# Substitutions in a minibinder against the UPF0102 protein SAMN05660649_01590

The target was the bacterial UPF0102 protein SAMN05660649_01590.

Target sequence: MSQQRRSLGIQGEDIAAQYLQKKGLVILERNFRCRLGEIDIIARDGDCLVFIEVKTRSSDRFGLAQDSITRQKIYKVRRLAQAYLAQRSFSGLNVRFDVVAVNSAREIKVTHIENAF

Starting binder sequence: DPITEEDTEILRNLIRYILRYILRQFSKNQVEHLVRQLKDDEEAFAYLEAQVEIFQDDFSEEELERYIELIVKFKENGKLHSLLMEVLEEEINQ

The two are predicted to dock like this:
């Protein structure tokens, strides 16, 4: 029961984080939240600080779900990124905003879209 | 349903809209690298799904329904990736 629930509760974020680590990114934060908004993963890719939204879907159907990446959310994430940089004194780093799409309809397929927003 | 020339032009206009908006923020080399990382129809679908979500407020509900219909139609016919690459080439080589 609990092992089955853990298997069913495996989130696309865990899959995305493992995928990004295999590509050589260093995960700095997961599920980061503040008053300005939230972001699923913050990672470092060399001299680039990467803010990543994870989209998970369990079908091949096109979806405009409530957790979709809207222009309003992008605005909030960009403000969050500015605050994160200032709070941690990250000077001189480039900033990038990526999407990782995780499709688990049949077999797990991960699409990492750099500079998606 | 077969893909018509009208279908193709409508979807090309959406892709063009998206790429031109991105080109305001990134160089042609950066955009080319970004889009060429997509290897097949499934990855092109994931990309366009994300972009339509980003730009959904720029279009009417009717326009969005049409774009979504065409994205699905082109994917099912194995032509979504090739159309995306074709429009990319047009935009970066102008």
């Amino acid at each position: 029961m609990s092992q089955q629930r853990r298997s069913l509760g495996i989130q696309g974020e865990d899959i995305a984080a493992q995928y990004l680590q295999k590509k050589g990114l260093v995960i700095l934060e997961r599920n980061f939240r503040c008053r300005l908004g939230e972001i699923d993963i913050i990672a470092r890719d060399g001299d680039c600080l990467v803010f990543i939204e994870v989209k998970t879907r369990s079908s091949d159907r096109f979806g405009l779900a409530q957790d979709s990446i809207t222009r309003q959310k992008i605005y909030k994430v960009r403000r969050l990124a500015q605050a994160y940089l200032a709070q941690r004194s990250f000077s001189g780093l480039n900033v990038r905003f990526d999407v990782v799409a995780v499709n688990s309809a049949r077999e797990i397929k991960v699409t990492h879209i750099e500079n998606a927003f | 349903d077969p893909i018509t020339e009208e279908d193709t032009e409508i979807l090309r206009n959406l892709i063009r809209y998206i790429l031109r908006y991105i080109l305001r923020q990134f160089s042609k080399n950066q955009v080319e690298h970004l889009v060429r990382q997509l290897k097949d129809d499934e990855e092109a679908f994931a990309y366009l799904e994300a972009q339509v979500e980003i730009f959904q407020d720029d279009f009417s509900e009717e326009e969005l329904e049409r774009y979504i219909e065409l994205i699905v139609k082109f994917k099912e016919n194995g032509k979504l990736h090739s159309l995306l690459m074709e429009v990319l080439e047009e935009e970066i080589n102008q």

All complexes were modelled, and the binding outcomes drawn from them were predictions rather than measurements.

## 1. Mutant E53L/I71M

E53L removed a charge from binder helix 3, and I71M placed a more flexible side chain in helix 4. Neither original residue had assignable contacts, because the starting binder could not be placed reliably on the target. The pair was predicted to diminish binding. The mutant's placement was also uncertain, leaving no structural explanation.

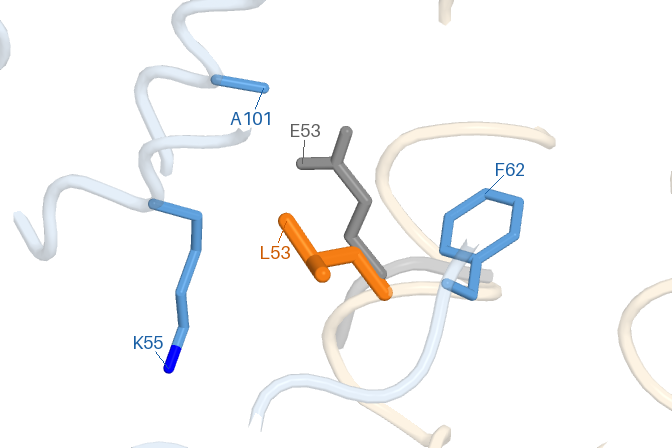
E53L near target K55, F62 and A101, with the parent overlaid on the mutant pose (old side chain gray, new side chain orange, target residues blue). Dashes in these pictures mark polar contacts in a single prediction; the discussion ignores those that don't recur across predictions.

## 2. Mutant A46Q/I71L

A46Q introduced a larger, polar side chain into helix 3, while I71L changed the branching of a hydrophobic one in helix 4. The original residues had no established target partners. The modelled interface deteriorated, and no dependable binding mode emerged to show why.

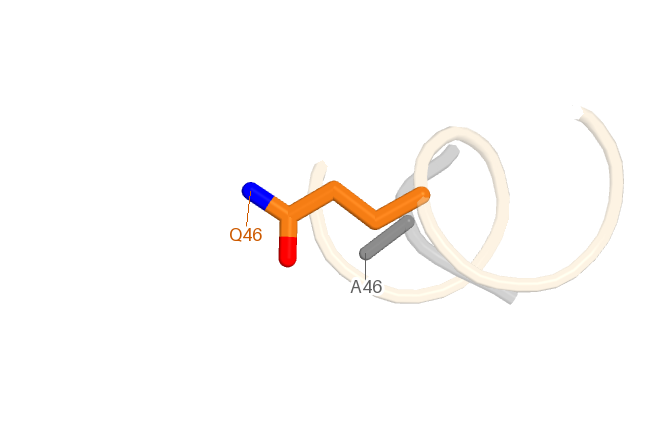
A46Q, with the parent overlaid on the mutant pose and no target residue near enough to draw.

## 3. Mutant L38Q/I68W

L38Q made a binder loop residue polar, and I68W put a bulky aromatic ring in helix 4. What the leucine and isoleucine touched was unknown. These substitutions were predicted to diminish binding. Lost hydrophobic packing or added crowding could have contributed, but the model was too uncertain to tell.

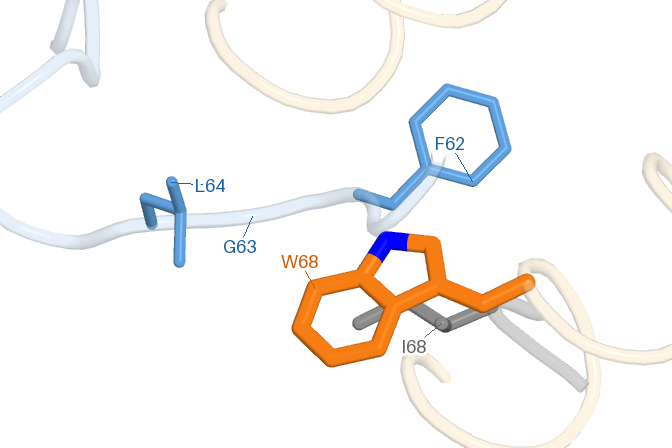
I68W with target F62, G63 and L64.

## 4. Mutant F45Y/E49M

In helix 3, F45Y added a hydroxyl and E49M replaced an acid with a nonpolar chain, both at positions without defined contacts. Relative to the parent sequence, the modelled interface deteriorated. The new residues had no trustworthy contacts from which to infer a cause.

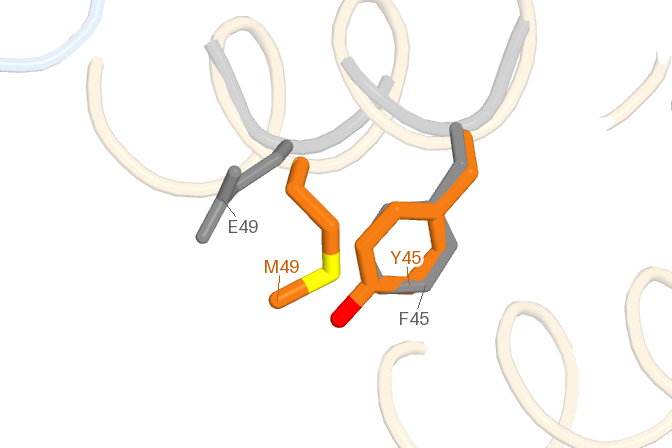
E49M and F45Y, with the parent overlaid on the mutant pose and no target residue within drawing range.

## 5. Mutant E43K/I54L

E43K reversed a charge in helix 3, and I54L reshaped a hydrophobic side chain further along it. The partners of both original residues were unresolved. The combination was predicted to diminish binding, for reasons the uncertain complex did not reveal.

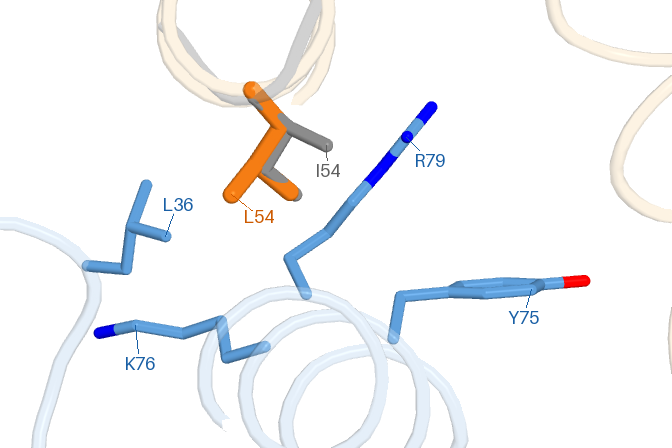
I54L with target L36, Y75, K76 and R79, the parent overlaid on the mutant pose.

## 6. Mutant F26N/F45R

Two binder phenylalanines with undetermined contacts were replaced, by F26N in a loop and F45R in helix 3. The modelled interface deteriorated. Losing aromatic surface was a plausible cost, although no reliable pose supported that inference.

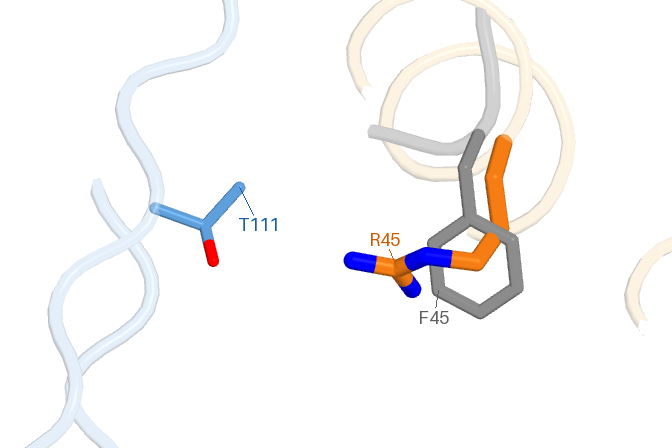
F45R with target T111, the parent overlaid on the mutant pose.

## 7. Mutant E53Q/I54W

E53Q neutralized an acid in helix 3, and I54W enlarged its neighbor. Neither original side chain could be matched to a target partner. Together they were predicted to diminish binding, and both the pose and the cause remained unresolved.

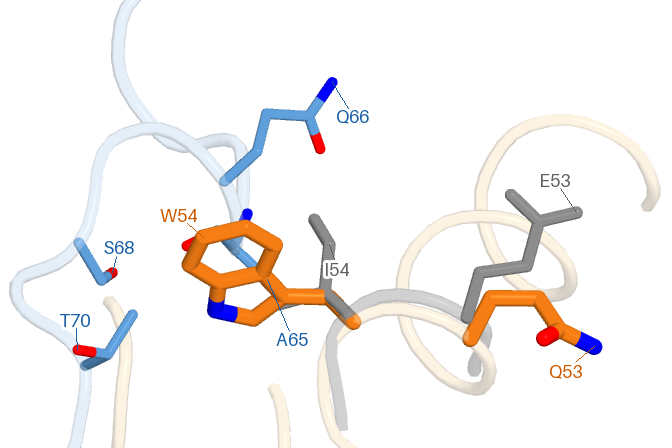
I54W and E53Q with target A65, Q66, S68 and T70, the parent overlaid on the mutant pose.

## 8. Mutant E49G/I71K

E49G removed a side chain from helix 3, and I71K added a positive charge to helix 4, at sites whose contacts were unknown. The modelled interface deteriorated, so the starting binder remained the parent sequence. Glycine can destabilize a helix, but the poorly defined complex offered no evidence on this.

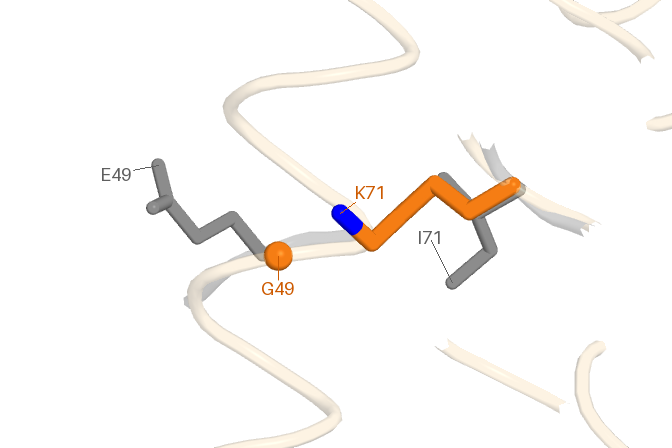
E49G and I71K, with the parent overlaid on the mutant pose and no target residue close enough to show.

## 9. Mutant L48M/E49T

L48M and E49T placed a flexible methionine and a short, branched threonine side by side in helix 3. The residues they replaced had no assigned contacts. This mutant was predicted to diminish binding, and its position on the target was too doubtful to interpret.

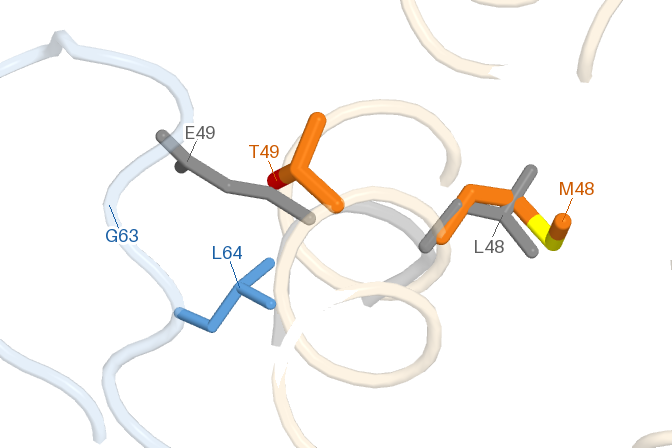
E49T and L48M with target G63 and L64, the parent overlaid on the mutant pose.

## 10. Mutant L34A/I68G

L34A in helix 2 and I68G in helix 4 trimmed two large hydrophobic residues whose partners were undetermined. The modelled interface improved greatly, and the mutant became the parent sequence.

The binder now adopted a well-defined pose, with A34 resting against target E114 and G68 just grazing target F62. The larger side chains may have obstructed this close approach, consistent with the earlier result for the mutant containing I68W. The contributions of the two substitutions could not be separated.

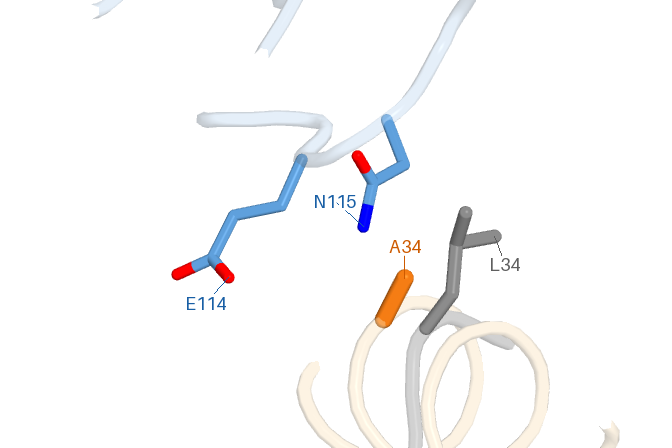
L34A with target E114 and N115.

## 11. Mutant Q56F/I71F

Q56F replaced a helix 3 glutamine that lay against target L64, and I71F a helix 4 isoleucine that contacted target F62. Predicted binding was essentially unchanged, and the parent sequence was kept.

Binder F71 still met target F62, whereas F56 only brushed target R71. Packing appeared elsewhere with target N115, A116 and F117, but binder A34 lost target E114, and binder F55 and D58 lost their packing and salt bridge, respectively, with target R71. These gains and losses may have cancelled.

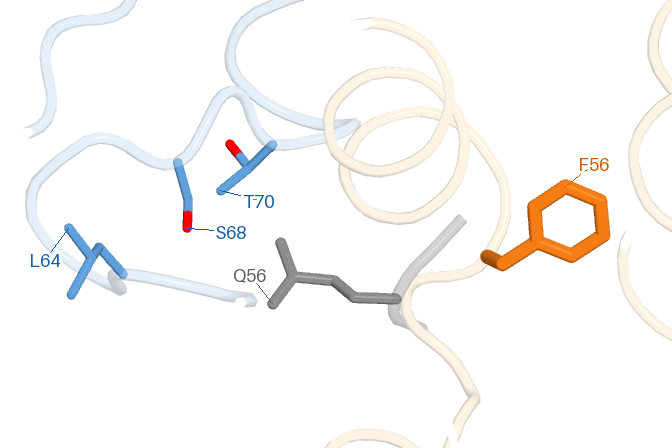
Q56F with target L64, S68 and T70.

## 12. Mutant Y17M/E49D

Y17M replaced a helix 1 tyrosine in marginal contact with target R71. E49D shortened a helix 3 glutamate that formed a salt bridge with target R57, packed against R57 and F62, and hydrogen-bonded to the G63 backbone. The modelled interface deteriorated, and neither substitution was retained.

M17 had no persistent target contact, and binder F55 lost its packing against R71. D49 kept target F62 and G63 but paired with target K55 instead of R57. Glutamate's extra reach may suit R57, although the loss of the tyrosine could also have mattered.

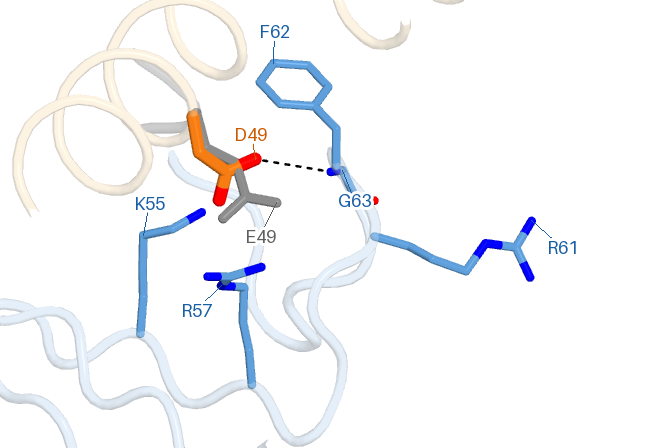
E49D with target K55, R57, R61, F62 and G63.

## 13. Mutant Q30N/E53S

Q30N shortened a helix 2 residue that skimmed target N115. E53S removed a helix 3 glutamate that formed a salt bridge with target K55, lay against L64 and S68, and hydrogen-bonded to the I69 backbone. The modelled interface held roughly steady, and the parent sequence stood.

N30 still skimmed N115, and S53 kept only the hydrogen bond. A new backbone hydrogen bond between binder I54 and target I69 may have offset the lost salt bridge and packing.

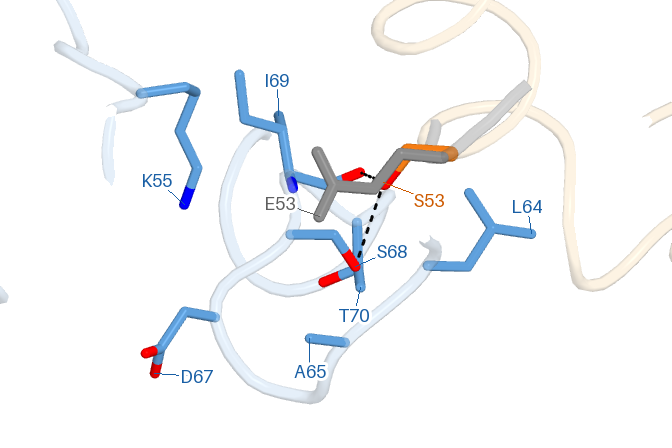
E53S with target K55, L64, A65, D67, S68, I69 and T70.

## 14. Mutant D7E/E43D

D7E lengthened a helix 1 acid with no stable target contact. E43D shortened a helix 3 acid that packed against target K109 and T111 and formed a salt bridge with the lysine. The pair was predicted to boost binding and was carried forward.

D43 preserved the salt bridge and the T111 packing while adding a hydrogen bond to T111. E7 remained without a steady partner, and binder I54 and F55 lost packing against target I69 and R71, respectively. The shorter acid plausibly fitted this target strand better, though an indirect effect of D7E was not excluded.

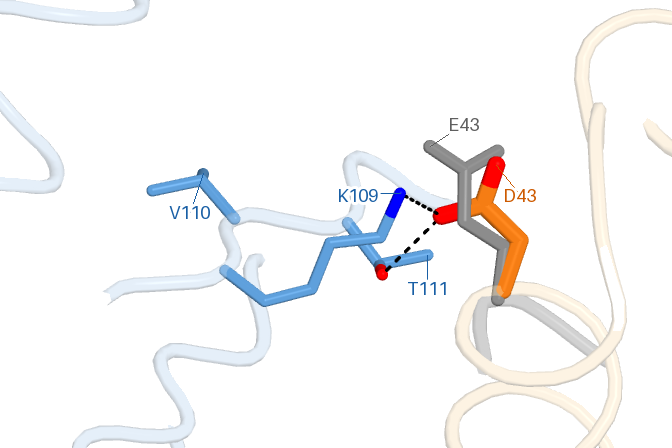
E43D with target K109, V110 and T111.

## 15. Mutant A34K/K75D

A34K enlarged the helix 2 alanine lying against target E114, and K75D reversed the charge of a helix 4 lysine that lightly touched target D60. The modelled interface deteriorated sharply, and the mutant was set aside.

K34 kept the packing and gained a salt bridge with E114, but binder Q37 lost its hydrogen bond to that residue. D75 made no lasting contact. Crowding at position 34, repulsion between D75 and target D60, or both may have outweighed the new charge pair.

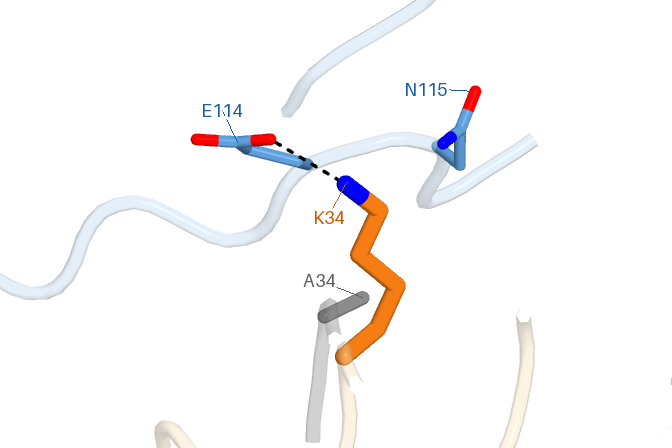
A34K with target E114 and N115.

## 16. Mutant A50V/F55L

In helix 3, A50V enlarged an alanine that scarcely reached target K55 and I113, and F55L replaced a phenylalanine that grazed target R71. The substitutions were predicted to boost binding, and both entered the parent sequence.

V50 packed against target V99 and I113, while L55 stayed in marginal contact with R71. Binder F26 gained packing with target F117, and binder I54 gained packing and a backbone hydrogen bond with target I69. Valine probably filled space over the hydrophobic strand residues, although F55L may also have helped the helix settle.

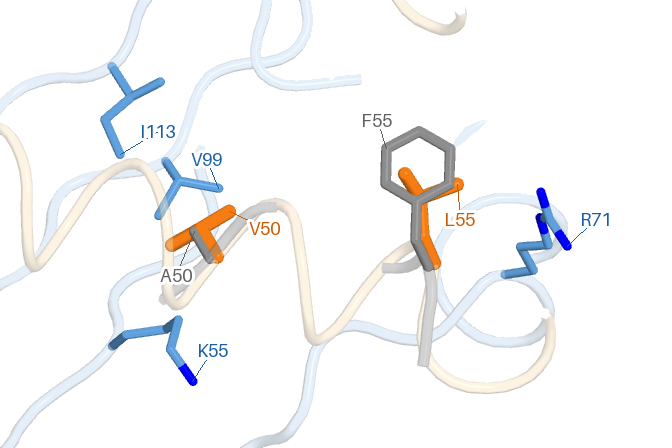
A50V and F55L with target K55, R71, V99 and I113.

## 17. Mutant Q51Y/E53D

Q51Y and E53D both lay in helix 3. Q51 had hydrogen-bonded to the backbone of target A116, and E53 had engaged target K55, L64, S68 and I69. Little changed in predicted binding, and the parent sequence was retained.

Y51 kept the hydrogen bond and added packing against A116, whereas D53 held only the K55 salt bridge. Binder A34 and Q37 lost their contacts with target E114. The added aromatic packing may have balanced these losses.

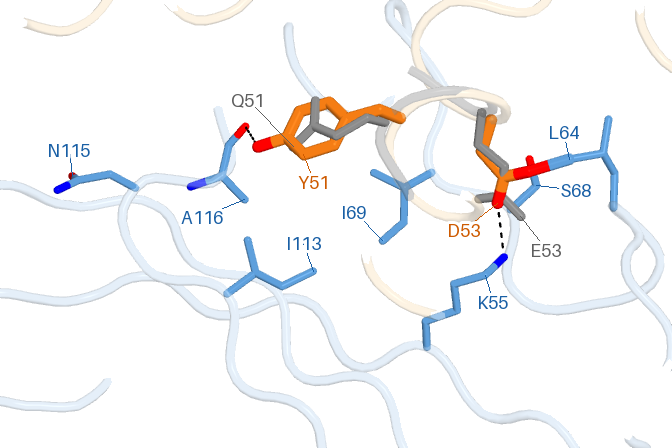
E53D and Q51Y with target K55, L64, S68, I69, I113, N115 and A116.

## 18. Mutant E42F/K75R

E42F replaced a helix 3 glutamate that rested against target K109, close to the like-charged target D60. K75R replaced the helix 4 lysine that brushed D60. The modelled interface was comparable to that of the parent sequence, which was kept.

F42 packed against target N103 and K109, and R75 hydrogen-bonded to the D60 backbone. Binder D43, however, lost its salt bridge with K109, perhaps cancelling the benefit of the new contacts and reduced repulsion.

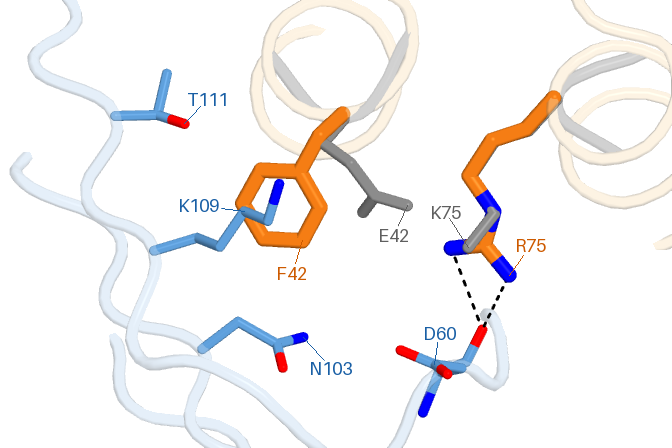
E42F and K75R with target D60, N103, K109 and T111.

## 19. Mutant D43Y/E53L

D43Y and E53L removed two acids from helix 3. D43 had engaged target K109 and T111, and E53 target K55, L64, S68 and I69. The pair was predicted to diminish binding severely and was not carried forward.

Y43 merely packed against T111, and L53 against K55, without the former salt bridges or hydrogen bonds. The contacts with target E114 and the backbone bond from binder I54 to target I69 also disappeared. Because serine had been tolerated at position 53, losing that charge alone seemed an unlikely explanation, and the wider loss of polar contacts a likelier one.

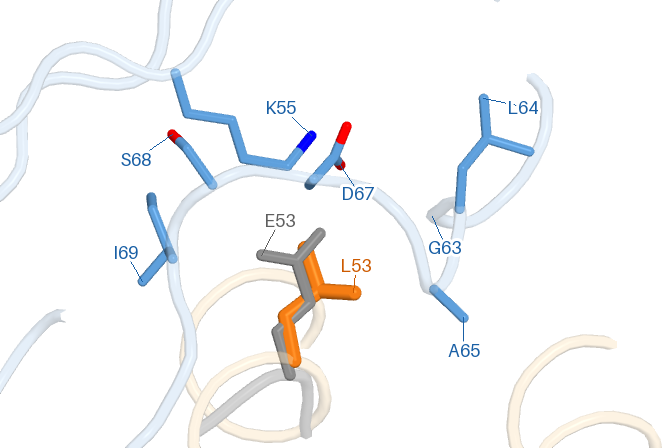
E53L with target K55, G63, L64, A65, D67, S68 and I69.

## Final design and target preferences

Mutant 16 was the best design overall. It carried D7E, L34A, E43D, A50V, F55L and I68G, which together were predicted to boost binding greatly over the start and gave a confidently modelled interface.

Final binder sequence: DPITEEETEILRNLIRYILRYILRQFSKNQVEHAVRQLKDDEDAFAYLEVQVEILQDDFSEEELERYGELIVKFKENGKLHSLLMEVLEEEINQ

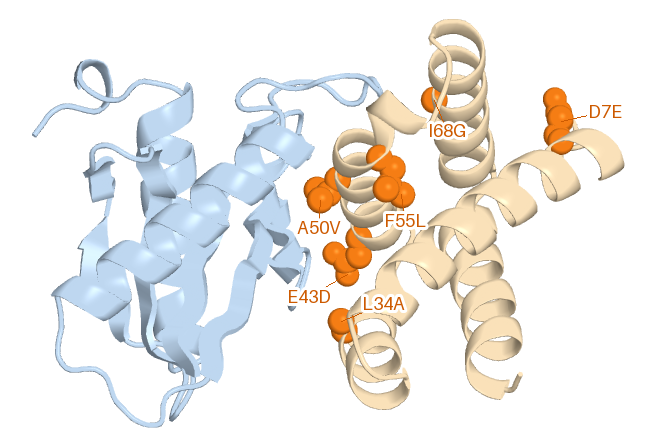
The whole final complex, with the target pale blue, the binder pale orange and side chains that differ from the start as orange spheres.

The predictions favored an interface carried mainly by binder helix 3, combining hydrophobic packing with acids facing the target's basic residues. Binder F45 and V52, with I71 from helix 4, gathered on target F62. Binder Y47 met target I113, V50 met V99 and I113, and I54 met I69 and I74, while binder loop residue F26 covered target N115 and F117. Salt bridges joined binder D40 and D43 to target K109, E49 to R57, E53 to K55, and D58 to R71.

Because substitutions came in pairs, preferences at single binder positions remained inferences. The models favored small residues at 34 and 68, aspartate at 43, the longer glutamate at 49 and a compact hydrophobic residue at 50, with polar alternatives tolerated at 53. Added aromatics at 42, 51, 56 and 71 brought no net predicted gain. The combinations most clearly disfavored were a long side chain at 34 with an acid near target D60, and bulky, uncharged replacements for the acids at both 43 and 53.